Biochemist: The site on this archaeal ParB/Sulfiredoxin domain-containing protein mixes arginines, lysines and aspartates with exposed greasy side chains. How does a binder accommodate both charge and grease?

The target is: MSGPSPARHILIAPDRGHGVQLGPTLVNLSELHPHEATNPNRVKKSTHMHVRWGAMRSRVIVDAKDHIVIDGHHRLAVAHRLGLQCVPVLLVDPAELRVERRGSHAPLTHAEVVAHVRQRGVMPARSTKYALDGLDVACDVPLDRLRHLAGGSL

The starting 92-residue minibinder is: MRRRRLSLEELREILEGHGLGYVWEILEYLAENLSDEVIRRVVEEDVDDEPFEDILHVIAYEVLGNRRRLSDEDKVELLRAIAEEIRRQRRR

Here is the predicted structure of the unmutated complex.
């Protein structure tokens, strides 16, 4: 597992840096708009995992303009199921987002996804594939912090 | 704990302690059926949008110091490495 073979590319990018941690951006659930449906069994599994972890360890990826959820729909569903008020997010400039239809790889734009959500609601689960490689998603936010509104308990 | 080797025994214990024994079962399946095609199918069908994906990110962070979202190729490489190690240990 930890040999120098194919996995060493991951070893070369260990920039976790940091003496200073300002904490991730938190956004209230009411401000977030999912674009895909979730799978109930996956929500259940993820809920059990998060309860045992006591923390959310990956940021929900959200477009900075319309607050459309790009990735992390099951974590958002977990937050609703646990009665949390906010989640850690990574805001992304929508101009940088690239997406395609999952499976077929047919062309799709983020603007079309936004239009769909506004007009029709969420797309079926696993309809899209966004190019999200390399985004800085790690975090470690206790669930107890997430029980409060994002602006309310500094 | 950072930048340290993660033994397969530690990995199994972590997974079982989080109620994710099904993930270990998938890893054993990969070890038994190791091929590029099977690994890629597992990434698409069993990793993406599953707690398994979150576990891979935790492994990448704890073992490799990686904070970044894993690409599909990164997931394939990590799964291959784990599966190969399981195969190696089973020959003992």
């Amino acid at each position: 597992m930890s040999g120098p073979s194919p996995a060493r590319h991951i070893l070369i990018a260990p920039d976790r840096g940091h003496g200073v941690q300002l904490g991730p951006t938190l956004v209230n659930l009411s401000e977030l708009h999912p674009h895909e449906a979730t799978n109930p069994n996956r929500v259940k599994k993820s809920t059990h995992m998060h309860v045992r972890w006591g923390a959310m360890r990956s940021r929900v990826i959200v477009d900075a303009k319309d607050h459309i959820v790009i990735d992390g729909h099951h974590r958002l569903a977990v937050a609703h199921r646990l009665g949390l008020q906010c989640v850690p997010v990574l805001l992304v400039d929508p101009a940088e987002l690239r997406v395609e239809r999952r499976g077929s790889h047919a062309p799709l734009t983020h603007a079309e996804v936004v239009a769909h959500v506004r007009q029709r609601g969420v797309m079926p689960a696993r309809s899209t594939k966004y190019a999200l490689d390399g985004l800085d998603v790690a975090c470690d936010v206790p669930l107890d912090r997430l029980r409060h509104l994002a602006g309310g308990s500094l | 704990m950072r930048r340290r080797r993660l033994s397969l025994e530690e990995l199994r214990e972590i997974l079982e302690g989080h109620g994710l024994g099904y993930v270990w079962e998938i890893l054993e399946y990969l070890a038994e059926n190791l091929s590029d095609e099977v690994i890629r199918r597992v990434v698409e069908e069993d990793v993406d949008d599953e707690p398994f994906e979150d576990i891979l990110h935790v492994i990448a962070y704890e073992v490799l110091g990686n904070r970044r979202r894993l690409s599909d190729e990164d997931k394939v490489e990590l799964l291959r490495a784990i599966a190969e190690e399981i195969r190696r240990q089973r020959r003992r």

Structural biologist: All structures and binding effects here are computed, not measured. Each mutant is built on the reference, the best design so far, and compared with it. Changes are always in the binder.

Biochemist: The first mutant pairs Glu45 to Asp with Arg67 to Tyr. What do the original residues touch?

Structural biologist: Glu45 has no stable partner. Arg67, in a loop, forms a salt bridge with target Asp136 and backbone hydrogen bonds with Val137 and Ala138. The mutant ranks far worse, with no reliable placement on the target. Losing arginine's charge is a plausible cause, but the two changes cannot be separated.

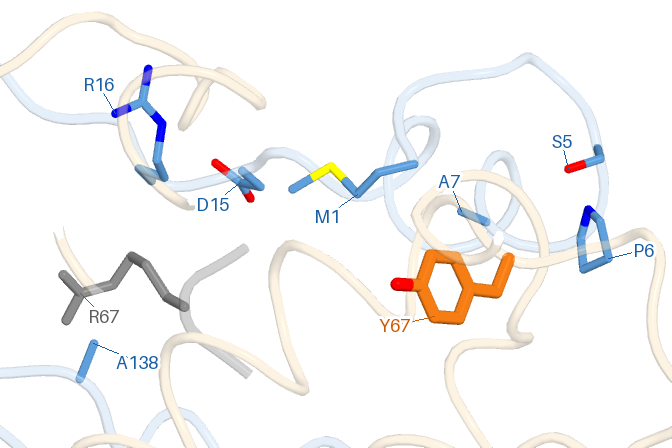
Arg67 to Tyr overlaid on the reference pose near target Arg16 and Ala138, with the old side chain gray, the new one orange and target residues blue. Throughout, dashed lines are the polar contacts of just the one model drawn; the description keeps to bonds found in a majority of the models.

Biochemist: What about Arg69 to Phe, in the same loop?

Structural biologist: Arg69 pairs with target Asp71, rests against Leu132 and Val137, and makes backbone hydrogen bonds with Gly134 and Leu135. The modelled interface improves, making this the reference. The binder shifts, and Phe69 keeps those backbone bonds while packing against target Ile61, Asp71, Leu132, Asp133 and Val137. Filling this partly hydrophobic patch with a ring seems worth more than the salt bridge.

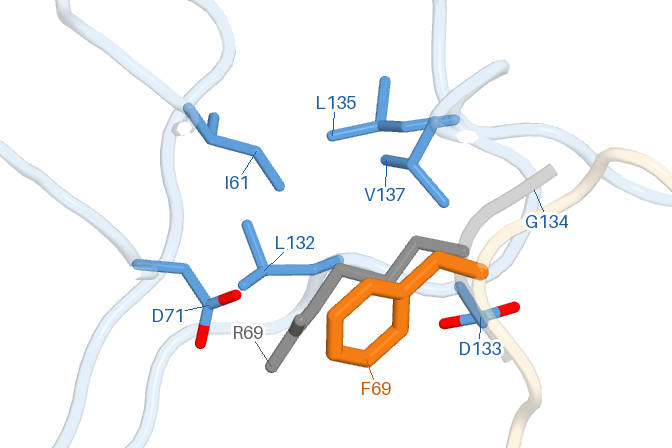
Arg69 to Phe among target Ile61, Asp71, Leu132 and Val137.

Biochemist: And Asp54 to His, in the fourth helix?

Structural biologist: Asp54 touches target Met49 and forms a salt bridge with Arg75. The ranking is about the same, so Asp54 stays. His54 lies against Met49 and Arg57, and binder Glu50 gains a hydrogen bond to target Ser46. These contacts may offset the lost charge pair.

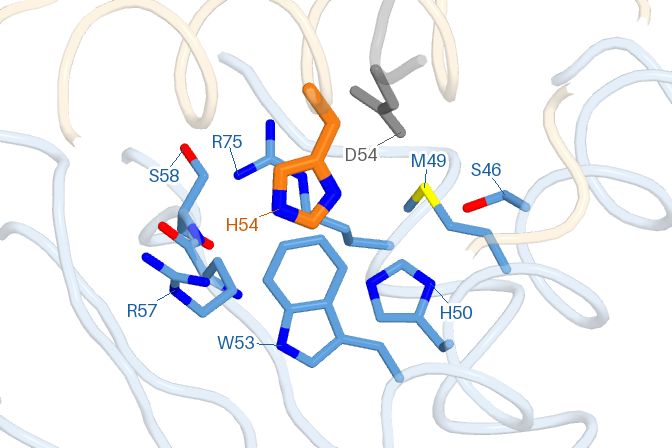
Asp54 to His, with target Met49, Arg57 and Arg75.

Biochemist: How does Pro51 to Lys fare?

Structural biologist: Pro51, early in that helix, sits against target Arg42 and Ser46. This mutant ranks far worse, and no convincing complex emerges. Lysine probably puts a long, positive side chain against an already positive surface, and proline's rigidity is lost too.

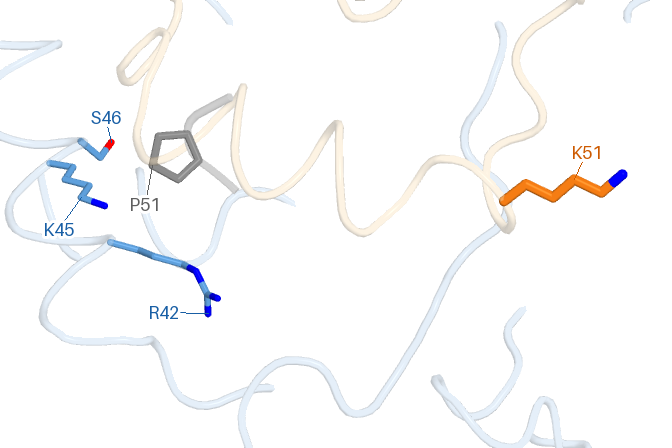
Pro51 to Lys overlaid on the reference pose, with target Arg42, Lys45 and Ser46.

Biochemist: Leu20 to Met swaps one hydrophobic residue for another. What happens?

Structural biologist: Leu20, in the second helix, packs against target Met49. The modelled interface deteriorates, so leucine stays. Met20 finds no lasting contact, and in the shifted pose binder His18 leaves target Arg52 and binder Ser71 leaves target Asp133. Branched leucine may hold this edge better than flexible methionine.

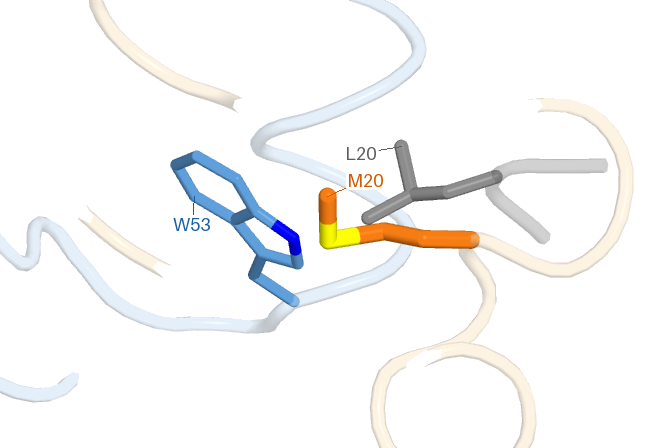
Leu20 to Met near target Trp53, with the old binder overlaid on the new pose.

Biochemist: What does Val58 to Trp do?

Structural biologist: Val58, in the fourth helix, touches target Trp53 and Arg57. The mutant ranks better and becomes the reference. Trp58 has the same partners, but its broad ring presumably covers more of them. As the pose adjusts, binder Glu44 gains salt bridges with target Arg102 and Arg126, while binder Glu62 loses its bridge to Arg57, so the benefit may not be purely local.

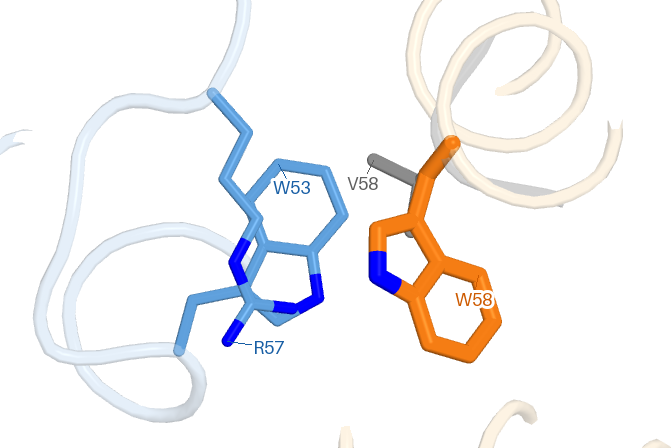
Val58 to Trp beside target Trp53 and Arg57.

Biochemist: And Pro51 to Lys on this background?

Structural biologist: Here the proline nestles against target Lys45, Ser46 and Met49. Again the mutant ranks far worse and has no dependable pose. The repeat suggests that this close-fitting spot beside a target lysine suits a compact, uncharged residue.

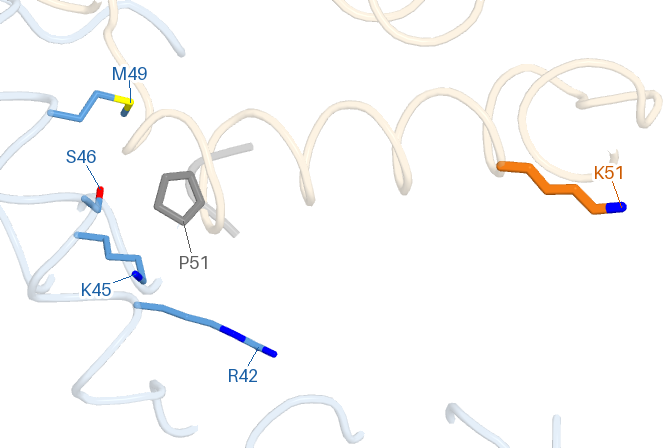
Pro51 to Lys overlaid on the reference pose, with target Lys45, Ser46 and Met49.

Biochemist: What of Asn66 to Leu?

Structural biologist: Asn66 is a loop residue with no steady target contact. With leucine the modelled interface deteriorates, and the change is dropped. The binder shifts, but Leu66 has no partner either, so the contacts do not explain the result.

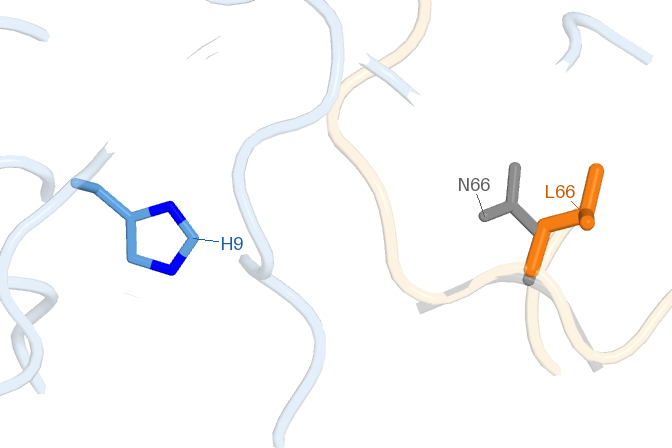
Asn66 to Leu near target His9.

Biochemist: How does Phe69 to Arg compare, now that Trp58 is present?

Structural biologist: Phe69 still occupies the patch around target Ile61, Leu132 and Val137. Arginine ranks worse, so phenylalanine stays. Arg69 recovers the salt bridge with target Asp71 and keeps the backbone bonds, but loses touch with Ile61 and Asp133. Both directions of the swap point to packing over charge here.

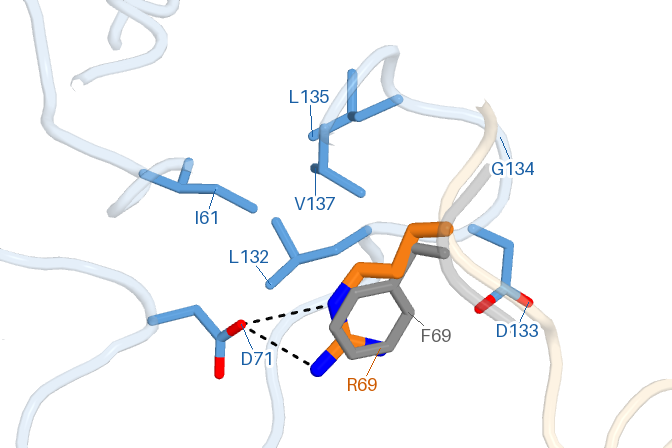
Phe69 to Arg among target Ile61, Asp71, Leu132 and Val137.

Biochemist: Take Ile14 to Met with His18 to Ser, both in the first helix.

Structural biologist: Ile14 has no regular partner, while His18 packs against target Met49, Arg52 and Trp53 and hydrogen-bonds to that tryptophan. The modelled interface is essentially unchanged, and the pair is not kept. Met14 just grazes Arg52 and Trp53, and Ser18 touches only Met49. Binder Glu50 gains hydrogen bonds to the backbone of target Gly72 and His73, while binder Glu44 loses its salt bridges. Gains and losses may cancel.

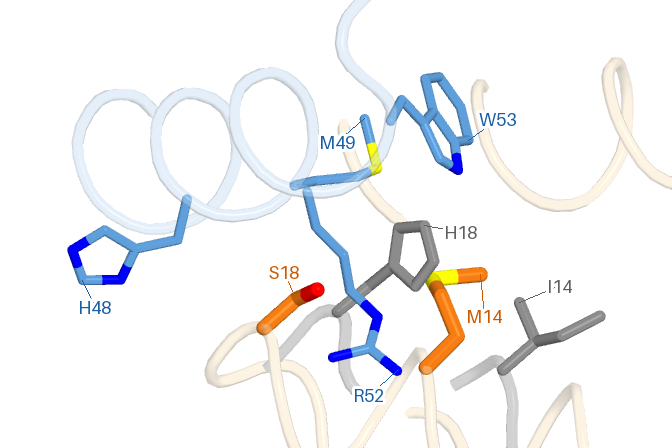
Ile14 to Met and His18 to Ser, with target Met49, Arg52 and Trp53.

Biochemist: And His18 to Ser with Asp49 to Gln?

Structural biologist: His18 has the contacts just described, and Asp49, in the loop before the fourth helix, forms a salt bridge with target Arg42. This combination ranks better, and both changes enter the reference. Ser18 touches target Met49 and Arg52. Gln49 hydrogen-bonds to Arg42 and packs against it and Arg126. Binder Glu50 gains hydrogen bonds involving target Arg42 and His73, and binder Pro51 meets Arg42, though Glu44 loses its salt bridges. The loop may seat more snugly, but neither change appears alone, so neither can take the credit.

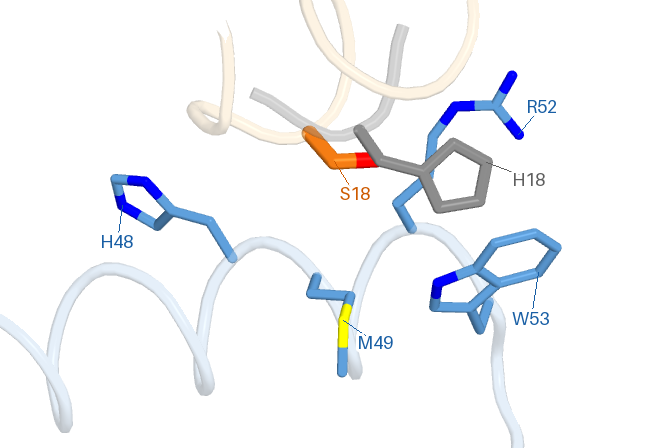
His18 to Ser, with target His48, Met49, Arg52 and Trp53.

Biochemist: What about Asp54 to Gln?

Structural biologist: Asp54 is paired with target Arg75. The mutant ranks about level, and aspartate stays. Gln54 rests against Arg75, while binder Glu50 trades hydrogen bonds to the backbone of target His73 and His74 for one to Ser46. As with histidine, the salt bridge appears replaceable.

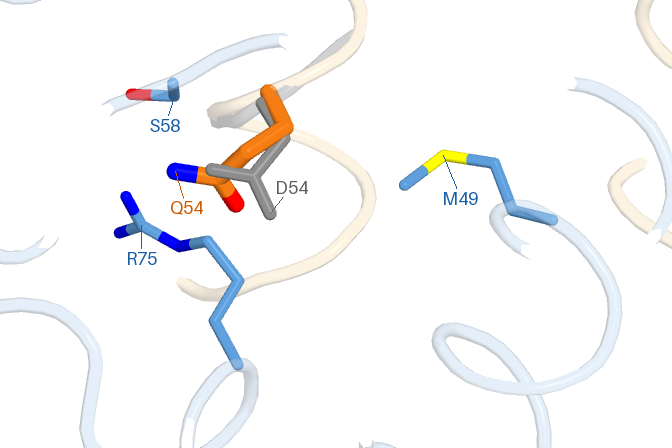
Asp54 to Gln, with target Met49, Ser58 and Arg75.

Biochemist: And Glu77 to Leu, in the fifth helix?

Structural biologist: Glu77 has no steady contact with the target. The ranking hardly moves, so the reference stands. Leu77 has none either, which probably explains the indifference despite a shift in pose.

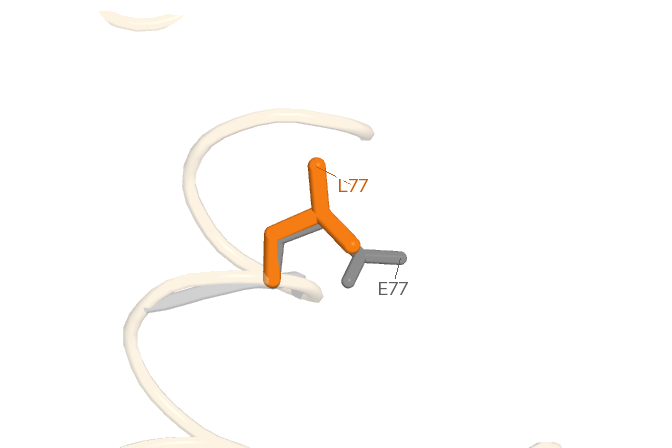
Glu77 to Leu, with the old binder overlaid on the new pose and no target residue close enough to draw.

Biochemist: What happens with Leu70 to Lys?

Structural biologist: Leu70, next to binder Phe69, only brushes target Asp133. The modelled interface deteriorates sharply, leaving no trustworthy pose, and leucine stays. So light a contact cannot explain that. Perhaps leucine supports the loop's own shape, which a charged side chain would disturb.

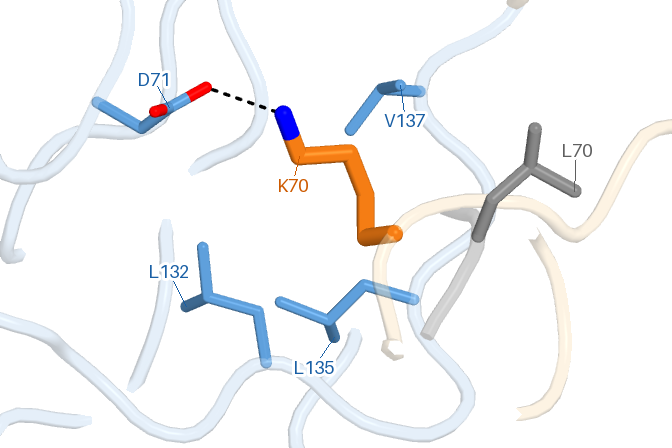
Leu70 to Lys, with target Asp71, Leu132, Leu135 and Val137.

Biochemist: And Glu77 to Ile?

Structural biologist: Glu77 still lies clear of the target. This mutant ranks no differently to speak of and is not kept. Like leucine, isoleucine finds no partner, consistent with a position outside the interface.

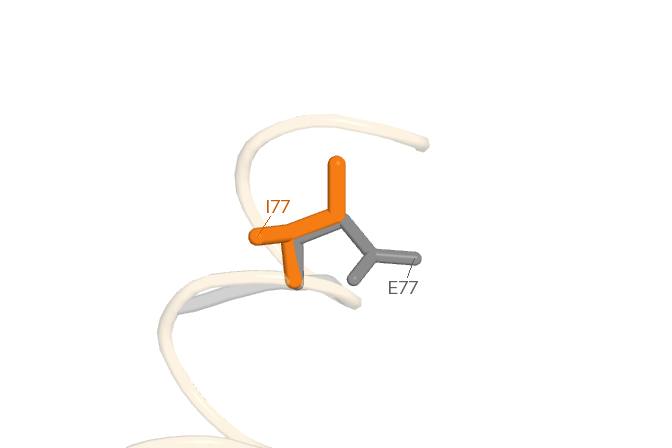
Glu77 to Ile, with the old binder overlaid on the new pose and no target residue close enough to draw.

Biochemist: Which design comes out best overall?

Structural biologist: The one carrying His18 to Ser, Asp49 to Gln, Val58 to Trp and Arg69 to Phe. It ranks far better than the start, and its interface is predicted with confidence.

Its sequence is: MRRRRLSLEELREILEGSGLGYVWEILEYLAENLSDEVIRRVVEEDVDQEPFEDILHWIAYEVLGNRRFLSDEDKVELLRAIAEEIRRQRRR

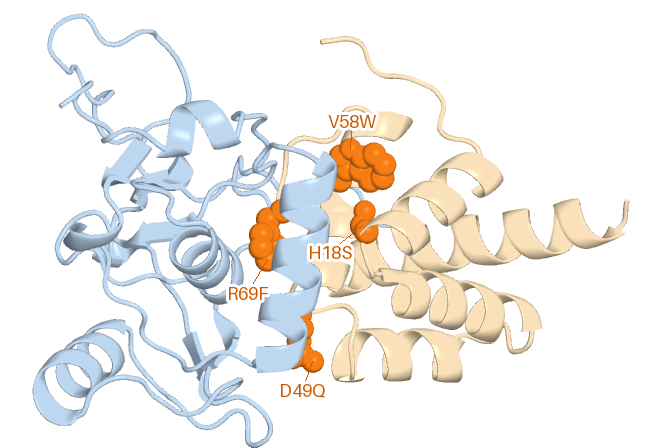
The final complex, with the target pale blue, the binder pale orange and side chains that differ from the start as orange spheres.

Biochemist: So what does this target want from a binder?

Structural biologist: The predictions favor aromatic rings at two binder positions: Phe69 against target Ile61, Leu132 and Val137, and Trp58 against target Trp53. They also favor compact Pro51 and branched Leu20 against target Lys45 and Met49. Around Phe69, the loop hydrogen-bonds to the target backbone from Gly134 to Ala138, with binder Arg67 pairing with target Asp136.

Acidic binder residues meet the positive charges: Asp46 with target Arg42, Asp48 with Arg102 and Lys129, and Glu50 with Arg75, though these pairs are not tested individually. Ser18 and neutral Gln49 are favored together, while binder positions 54 and 77 tolerate the replacements tried.

The predictions argue against lysine at binder positions 51 and 70, methionine at 20, leucine at 66, arginine at 69, and Asp45 combined with Tyr67.